# Designing a minibinder against a mycothiol-dependent maleylpyruvate isomerase domain protein

The target is Mycothiol-dependent maleylpyruvate isomerase metal-binding domain-containing protein.

Target sequence: MTTDVRALFLSTADTAVRLIAHPAVGRAWDGPSALPEFSVRGLAGHLAGQIFALPTVLALDAATSEPISVLDHYLRAKWREPEVPLDDPSKVKARDSGESHAADGQDALVRRAGDAVRDLADALTREAADRVVPIPWAGTTLTLDGFITTRLLELVVHCDDLAVSVGIDTPELDPDAVAVVLDVLLKLSVDRHGPMSVLRALSRAERAPAHISAL

Starting binder sequence: GFDFEDLTDEEKAELFNEFLALLERVTERFIEKAKELTSDEEKERIESRFDTVMDYLMPYVLYLYGDNEEYIEIATEVIEELKERVREVIEALR

In silico complex, binder last:
Amino acid sequence: MTTDVRALFLSTADTAVRLIAHPAVGRAWDGPSALPEFSVRGLAGHLAGQIFALPTVLALDAATSEPISVLDHYLRAKWREPEVPLDDPSKVKARDSGESHAADGQDALVRRAGDAVRDLADALTREAADRVVPIPWAGTTLTLDGFITTRLLELVVHCDDLAVSVGIDTPELDPDAVAVVLDVLLKLSVDRHGPMSVLRALSRAERAPAHISAL
Amino acid sequence: GFDFEDLTDEEKAELFNEFLALLERVTERFIEKAKELTSDEEKERIESRFDTVMDYLMPYVLYLYGDNEEYIEIATEVIEELKERVREVIEALR
Repeated sequence: MTTDVRALFLSTADTAVRLIAHPAVGRAWDGPSALPEFSVRGLAGHLAGQIFALPTVLALDAATSEPISVLDHYLRAKWREPEVPLDDPSKVKARDSGESHAADGQDALVRRAGDAVRDLADALTREAADRVVPIPWAGTTLTLDGFITTRLLELVVHCDDLAVSVGIDTPELDPDAVAVVLDVLLKLSVDRHGPMSVLRALSRAERAPAHISAL
Repeated sequence: GFDFEDLTDEEKAELFNEFLALLERVTERFIEKAKELTSDEEKERIESRFDTVMDYLMPYVLYLYGDNEEYIEIATEVIEELKERVREVIEALR
């Protein structure tokens, strides 16, 4: 039984597009989000950007270097301290790209993200199981399905962030998509906090650490 | 590892030129795909997809070159010219 991350991504992306379209998101568009680095529109744009990343990497030159694992991709991004300041280049990039995607308003963003999901539903059926893609903004190379796994993680996490930001229930996400994402987050949490801290947080409330945040 | 801030001005310019060359190769691939399409719906979709790709790549430039107004102005002008080029080719194919 092979997990079909392409199908999980497409269904989760469709849910994300519907979330971005929500009237509560429109009402809060110019206001602050639950994340300090984002306005609501910036967070919506950042969420849609996780969808836009796929047609982008598919459009780039074919990768020839050896792909790294999903875990290694994230661990390279974690060389910085957990409390990275808001003026760090990585935070600025995420904020600026989100605002750029959202610049033409909620309806335009929804249309473009929805179109991208429809295009990907067809395009991904033609991509080989072993397709490799370059990620020039990260300086890494991943398998396509590995890259999709990273985007799925971002979709799941940021759907919750956006829903919280605008005071609505987080939309129902496919349990299999959530399971894939939780597996990655668990491994990242173990790497950051150590296995015993995570074990205690999950099994024994009375000696749990303050947190086990992976990100 | 690679650290952009450790690059010389010459190395940063060379990397920027490689980025522009990448944009041209992506554009050429989209134009070649567009020539294979027969329906107006498919042509509109590929044009929209091109715009999405270009808009996604622009924040990459802002991340690396954001303190240098000249690079940002050049990248902006090039991306808009490439979008116009694709739109014109697709209109000519109708």

All structures and effects on binding described here are computed rather than measured, and reflect how a structure prediction model judges the interface.

## The binder's helices and N-terminal loop

R45, on binder helix 2, forms a salt bridge with target D119. What does R45M do to the starting design, which serves as the initial baseline?

Result: The substitution is predicted to destabilize the complex greatly and is not kept. M45 still rests against target D119 but cannot pair with its charge, and binder R49 loses contact with target P55. The missing salt bridge is the likely cost.

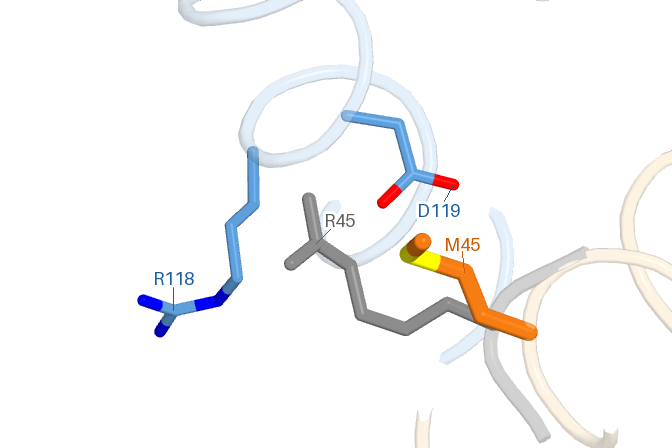
R45M beside target R118 and D119, with the old side chain in gray, the new one in orange and target residues in blue. Each close-up shows one of several predicted models, with close polar atoms joined by dashes; the text counts only contacts that most of the models share.

On binder helix 1, L22 lies against target L60. How does L22Q compare?

Result: The variant scores above the baseline and replaces it. Q22 keeps the contact with target L60, reaches D61 and hydrogen bonds to its backbone. Glutamine probably suits this target loop because its methylene groups can cover the leucine while its amide meets the exposed main chain.

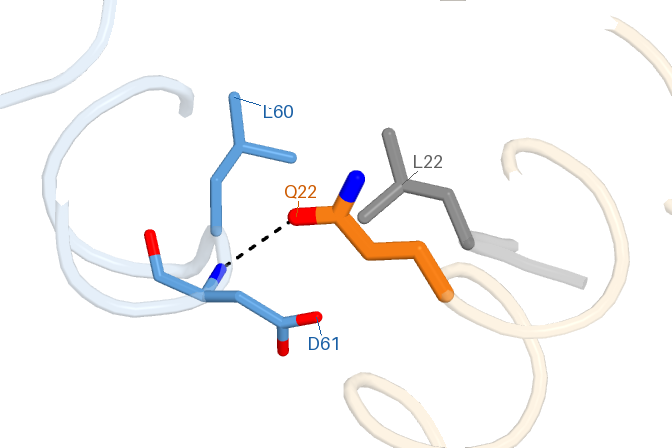
L22Q with target L60 and D61.

Binder Y56, on helix 2, sits among target G49, F52, A53, T56 and W137. What follows from Y56Q?

Result: Predicted affinity is about the same, so the baseline keeps tyrosine. Q56 still touches target F52 and T56, and hydrogen bonds to H101 and the backbone of G49. These polar bonds may make up for the lost aromatic surface.

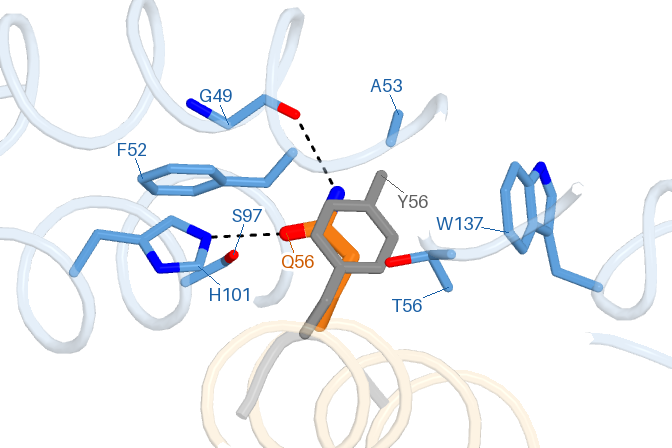
Y56Q among target G49, F52, A53, T56, S97, H101 and W137.

In the binder's N-terminal loop, D3 makes a salt bridge with target K78. What is the effect of D3S?

Result: The substitution is computed to be neutral and is set aside. S3 has no lasting partner on the target. An ion pair on a flexible, solvated loop plausibly contributes little.

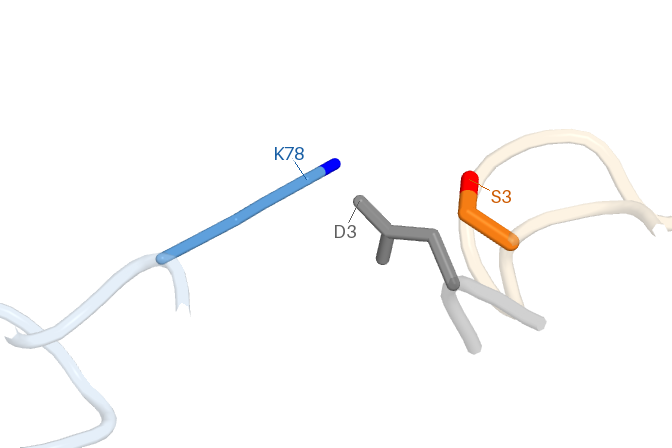
D3S with target K78.

## Helix 1 and the edges of the interface

Binder Q22 contacts target L60 and D61 and bonds to the D61 backbone. How does the complex respond to Q22W?

Result: By the model, this variant is far less likely to bind, and Q22 stays. The binder can no longer be placed reliably, so its contacts cannot be read. A rigid indole may be too bulky here, or unable to reproduce the amide's backbone bond.

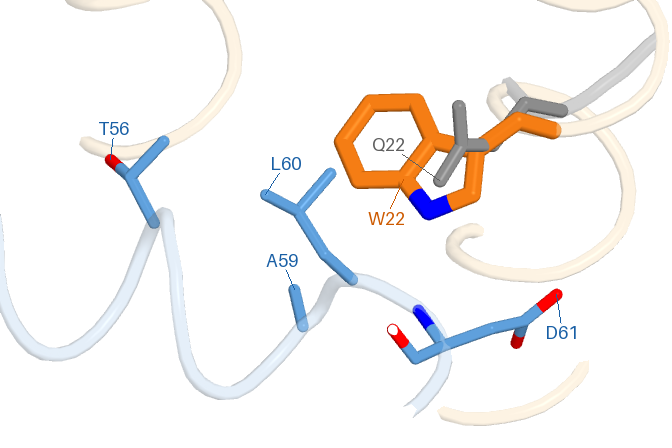
Q22W near target T56, A59, L60 and D61.

Binder Y63, on helix 2, leans on target P89 and K93. What happens when Y63F removes its hydroxyl?

Result: The variant scores level with the baseline and is not adopted. F63 touches target S90 and K93, which suggests that the ring alone serves about equally well.

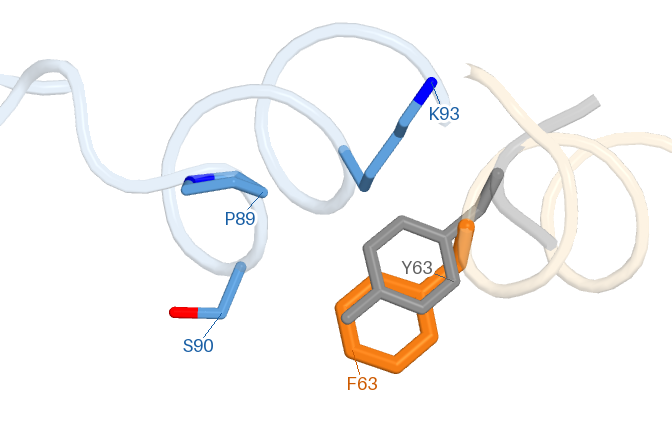
Y63F with target P89, S90 and K93.

F2, in the binder's N-terminal loop, rests on target G139. What does the smaller side chain of F2V do?

Result: Little change in affinity is expected, and F2 remains. V2 makes no persistent contact, and binder G1 loses its backbone hydrogen bond to target G139. Binder R49 and Y60 regain contact with target P55 and P136, respectively. Either these gains compensate or the loop matters little.

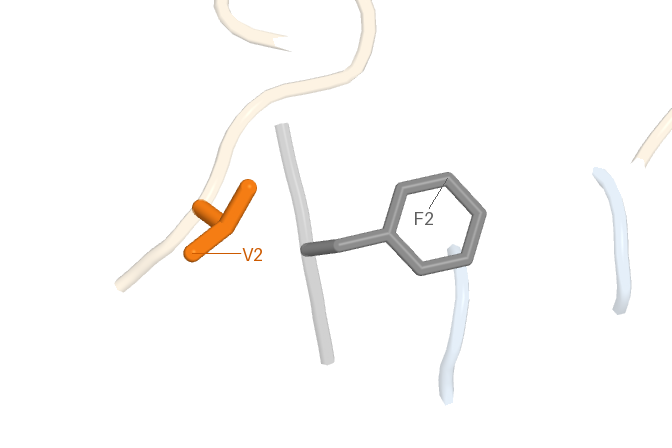
F2V, with the old binder laid onto the new pose and no target residue close enough to draw.

Binder Q22 lies against target L60 and bonds to the D61 backbone, while binder R45 pairs with target D119. How do Q22H and R45Y fare together?

Result: The pair is computed to be strongly unfavorable and is dropped. The model finds no dependable binding arrangement. Losing the glutamine's hydrogen bond, the arginine's charge or both could be responsible, but this variant cannot separate them.

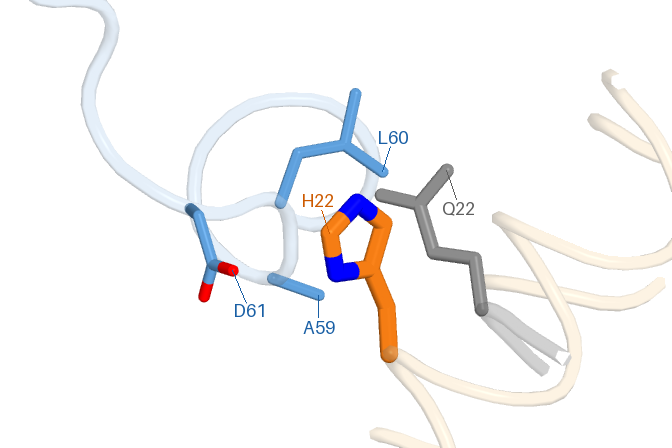
Q22H near target A59, L60 and D61.

Binder V26, on helix 1, fits against target A59 and L60. What is predicted for V26Y?

Result: It scores far below the baseline, which keeps valine. Y26 touches only target A59, and the binder shifts. Binder F30 leaves target A59, binder T52 leaves target F52, and binder R45 loses its salt bridge to target D119. New contacts, including a salt bridge from binder E5 to target K93, do not make up the difference. The large ring probably pries the helices out of position.

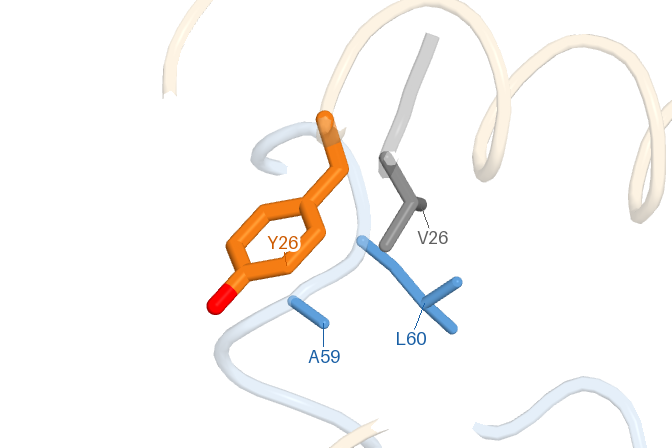
V26Y with target A59 and L60.

Binder F2 contacts target G139. How does F2I, which trades the ring for a branched chain, compare?

Result: The computed effect is negligible, and the baseline stands. Like valine, isoleucine finds no stable contact, and the backbone bond between binder G1 and target G139 disappears. This again suggests that the loop contributes little.

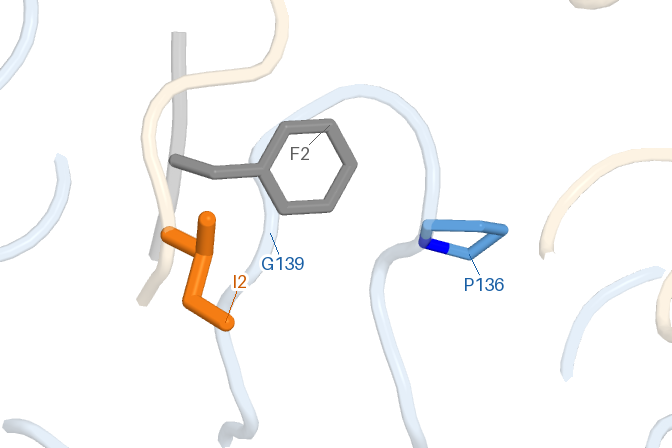
F2I near target P136 and G139.

## Along helix 2

Binder P59 sits within helix 2 and touches target S97. What does P59D do?

Result: The substitution is expected to enhance affinity and joins L22Q in the baseline. D59 stays against target S97 and now hydrogen bonds to it. Elsewhere, binder F2 gains a backbone bond to target A138, while binder Y56 and Y63 lose target W137 and P89, respectively. The gain may come from the bond to serine, from relieving the helix of a proline, or from both.

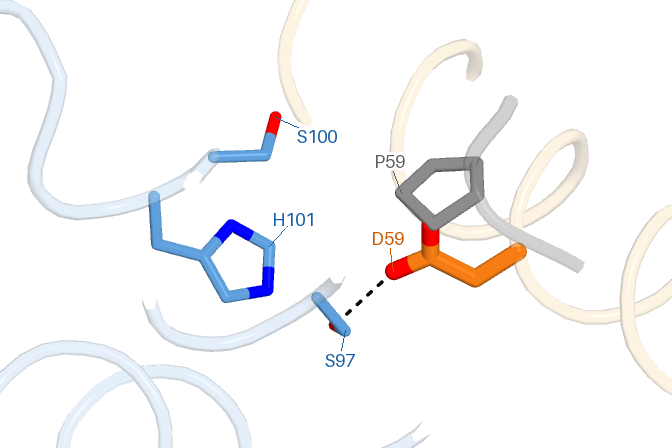
P59D with target S97, S100 and H101.

Binder R49 forms a salt bridge with target D119, and binder L64 only grazes target P136 and W137. What comes of combining R49M and L64N?

Result: The combination is predicted to destabilize the complex and is not kept. M49 settles against target P55 and A116 without the salt bridge, and N64 just brushes target K93 and P136. Binder F2 also loses its hold on target A138 and G139. The lost charge pair is a plausible cause, though neither substitution is tested alone.

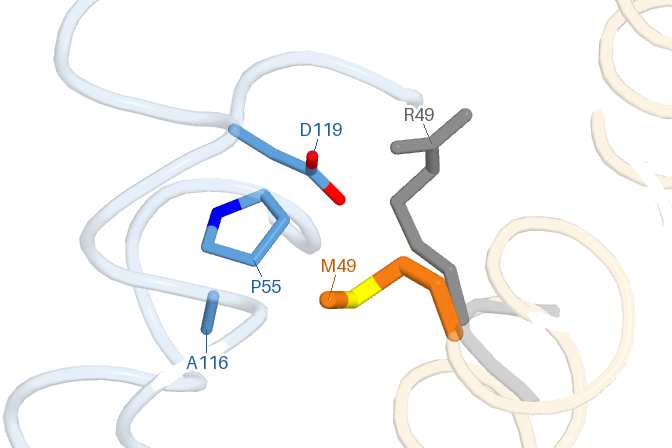
R49M with target P55, A116 and D119.

Binder L57 lies against target T56 and L60, two helical turns from where binder R49 pairs with target D119. What is the outcome of R49N with L57S?

Result: This variant is expected to reduce affinity sharply, so both are discarded. N49 scarcely reaches target P55 and D119, and S57 only skims target T56. The binder's N-terminal backbone bonds also go. The shorter side chains probably give up both a charge pair and hydrophobic burial, with the share of each unknown.

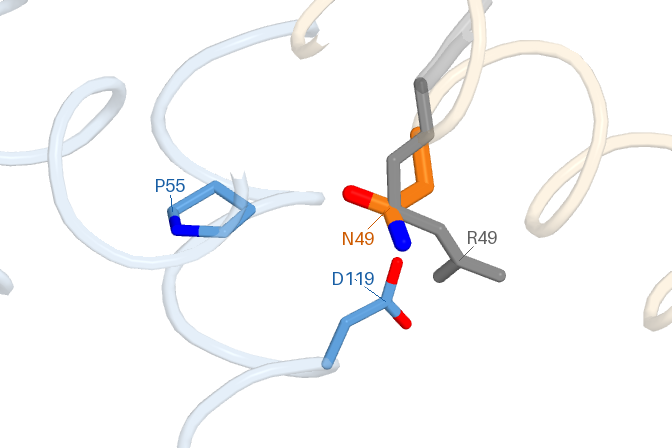
R49N with target P55 and D119.

Binder D59 touches target S97 and hydrogen bonds to it. What happens when D59N removes the charge?

Result: The variant is about as likely to bind, by the model, and D59 is retained. N59 bonds to target S97 and H101. The advantage over proline therefore seems not to require a negative charge.

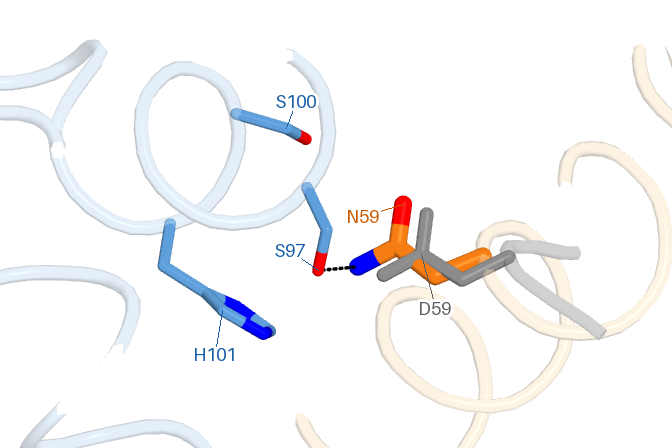
D59N with target S97, S100 and H101.

## Around the target's nonpolar patches

Binder F2 now touches target W137, A138 and G139, with a backbone bond to A138, while binder E41, on helix 2, has no regular partner on the target. How do F2Y and E41Q perform together?

Result: They score about even with the baseline, and neither is carried forward. Y2 keeps the backbone bond and the contacts with target A138 and G139, and Q41 remains unengaged. Both substitutions are conservative, which may explain the indifference.

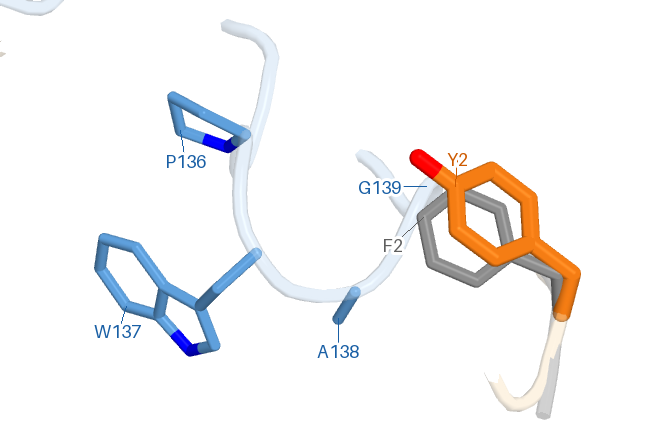
F2Y beside target P136, W137, A138 and G139.

Binder V26 nestles against target A59 and L60. What does the extra carbon of V26I do?

Result: The predicted stability of the complex is essentially unchanged, and valine stays. I26 meets the same target residues. The site appears to accommodate a slightly larger aliphatic group, though not a tyrosine ring.

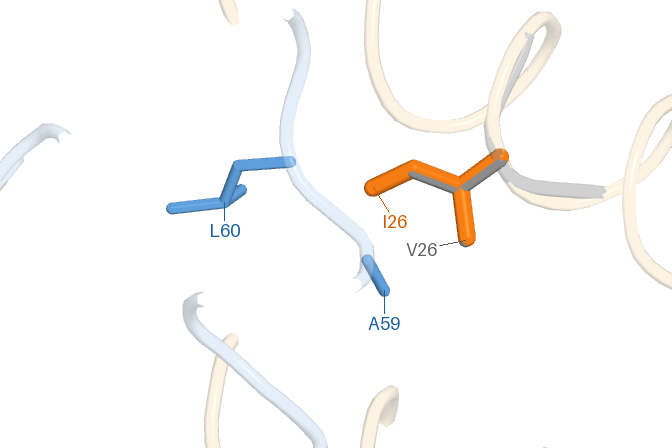
V26I with target A59 and L60.

On helix 2, binder T52 touches target F52 and hydrogen bonds to target R112, while binder Y60 lies on target P136 and W137. What do T52I and Y60V do together?

Result: The pair is predicted to stabilize the complex and enters the baseline. I52 gives up the hydrogen bond and presses against target F52 and R112. V60 keeps the tyrosine's partners, and binder Y56 regains target W137 while losing G49. A better nonpolar fit is a reasonable explanation, but neither substitution can be credited alone.

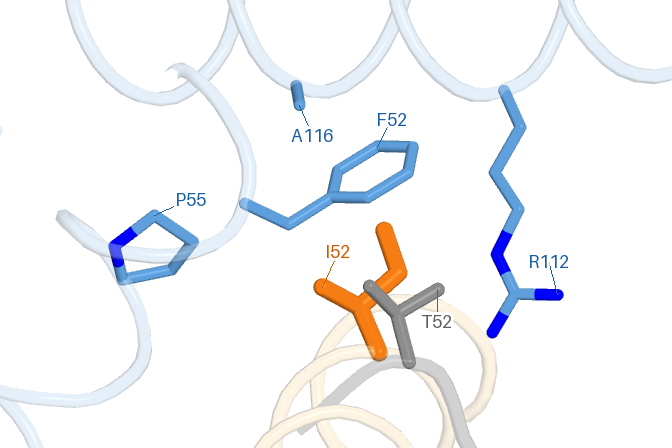
T52I with target F52, P55, R112 and A116.

## The whole interface

The best design carries L22Q, T52I, P59D and Y60V. It scores far above the starting design, and its interface is predicted with confidence.

Final binder sequence: GFDFEDLTDEEKAELFNEFLAQLERVTERFIEKAKELTSDEEKERIESRFDIVMDYLMDVVLYLYGDNEEYIEIATEVIEELKERVREVIEALR

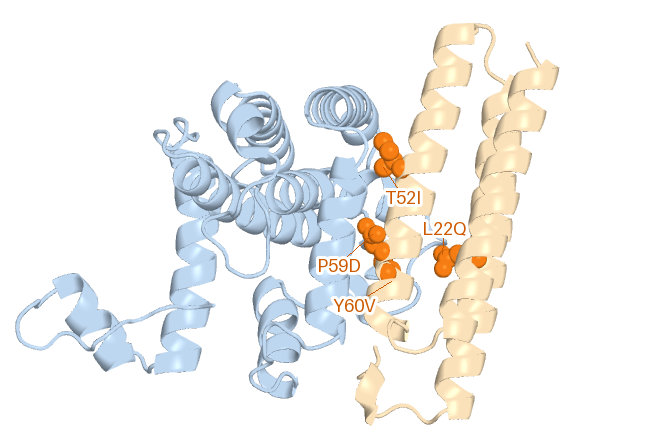
The final complex, with the target in pale blue, the binder in pale orange and the side chains that differ from the start as orange spheres.

The predictions favor a nonpolar center with polar anchors around it. Binder V26, F30, V53 and L57 cover the target stretch from P55 to L60, with valine or isoleucine suiting position 26. Binder I52 and V60, favored as a pair, extend that surface to target F52, P136 and W137. Between them, binder position 56 accepts either tyrosine or a hydrogen-bonding glutamine.

At the rim, the model prefers glutamine at binder position 22 to reach the backbone of target D61, and aspartate or asparagine at 59 to bond with target S97. It favors arginine at binder position 45, and probably 49, opposite target D119. The salt bridges from binder R25 and R29 to target D61, and from binder D55 to target R112, persist but are untested. Binder positions 2, 3 and 63 tolerate the substitutions tried.

The predictions argue against bulky rings at binder positions 22 and 26, against removing the positive charges facing target D119, and, less certainly, against a small polar residue in place of binder L57.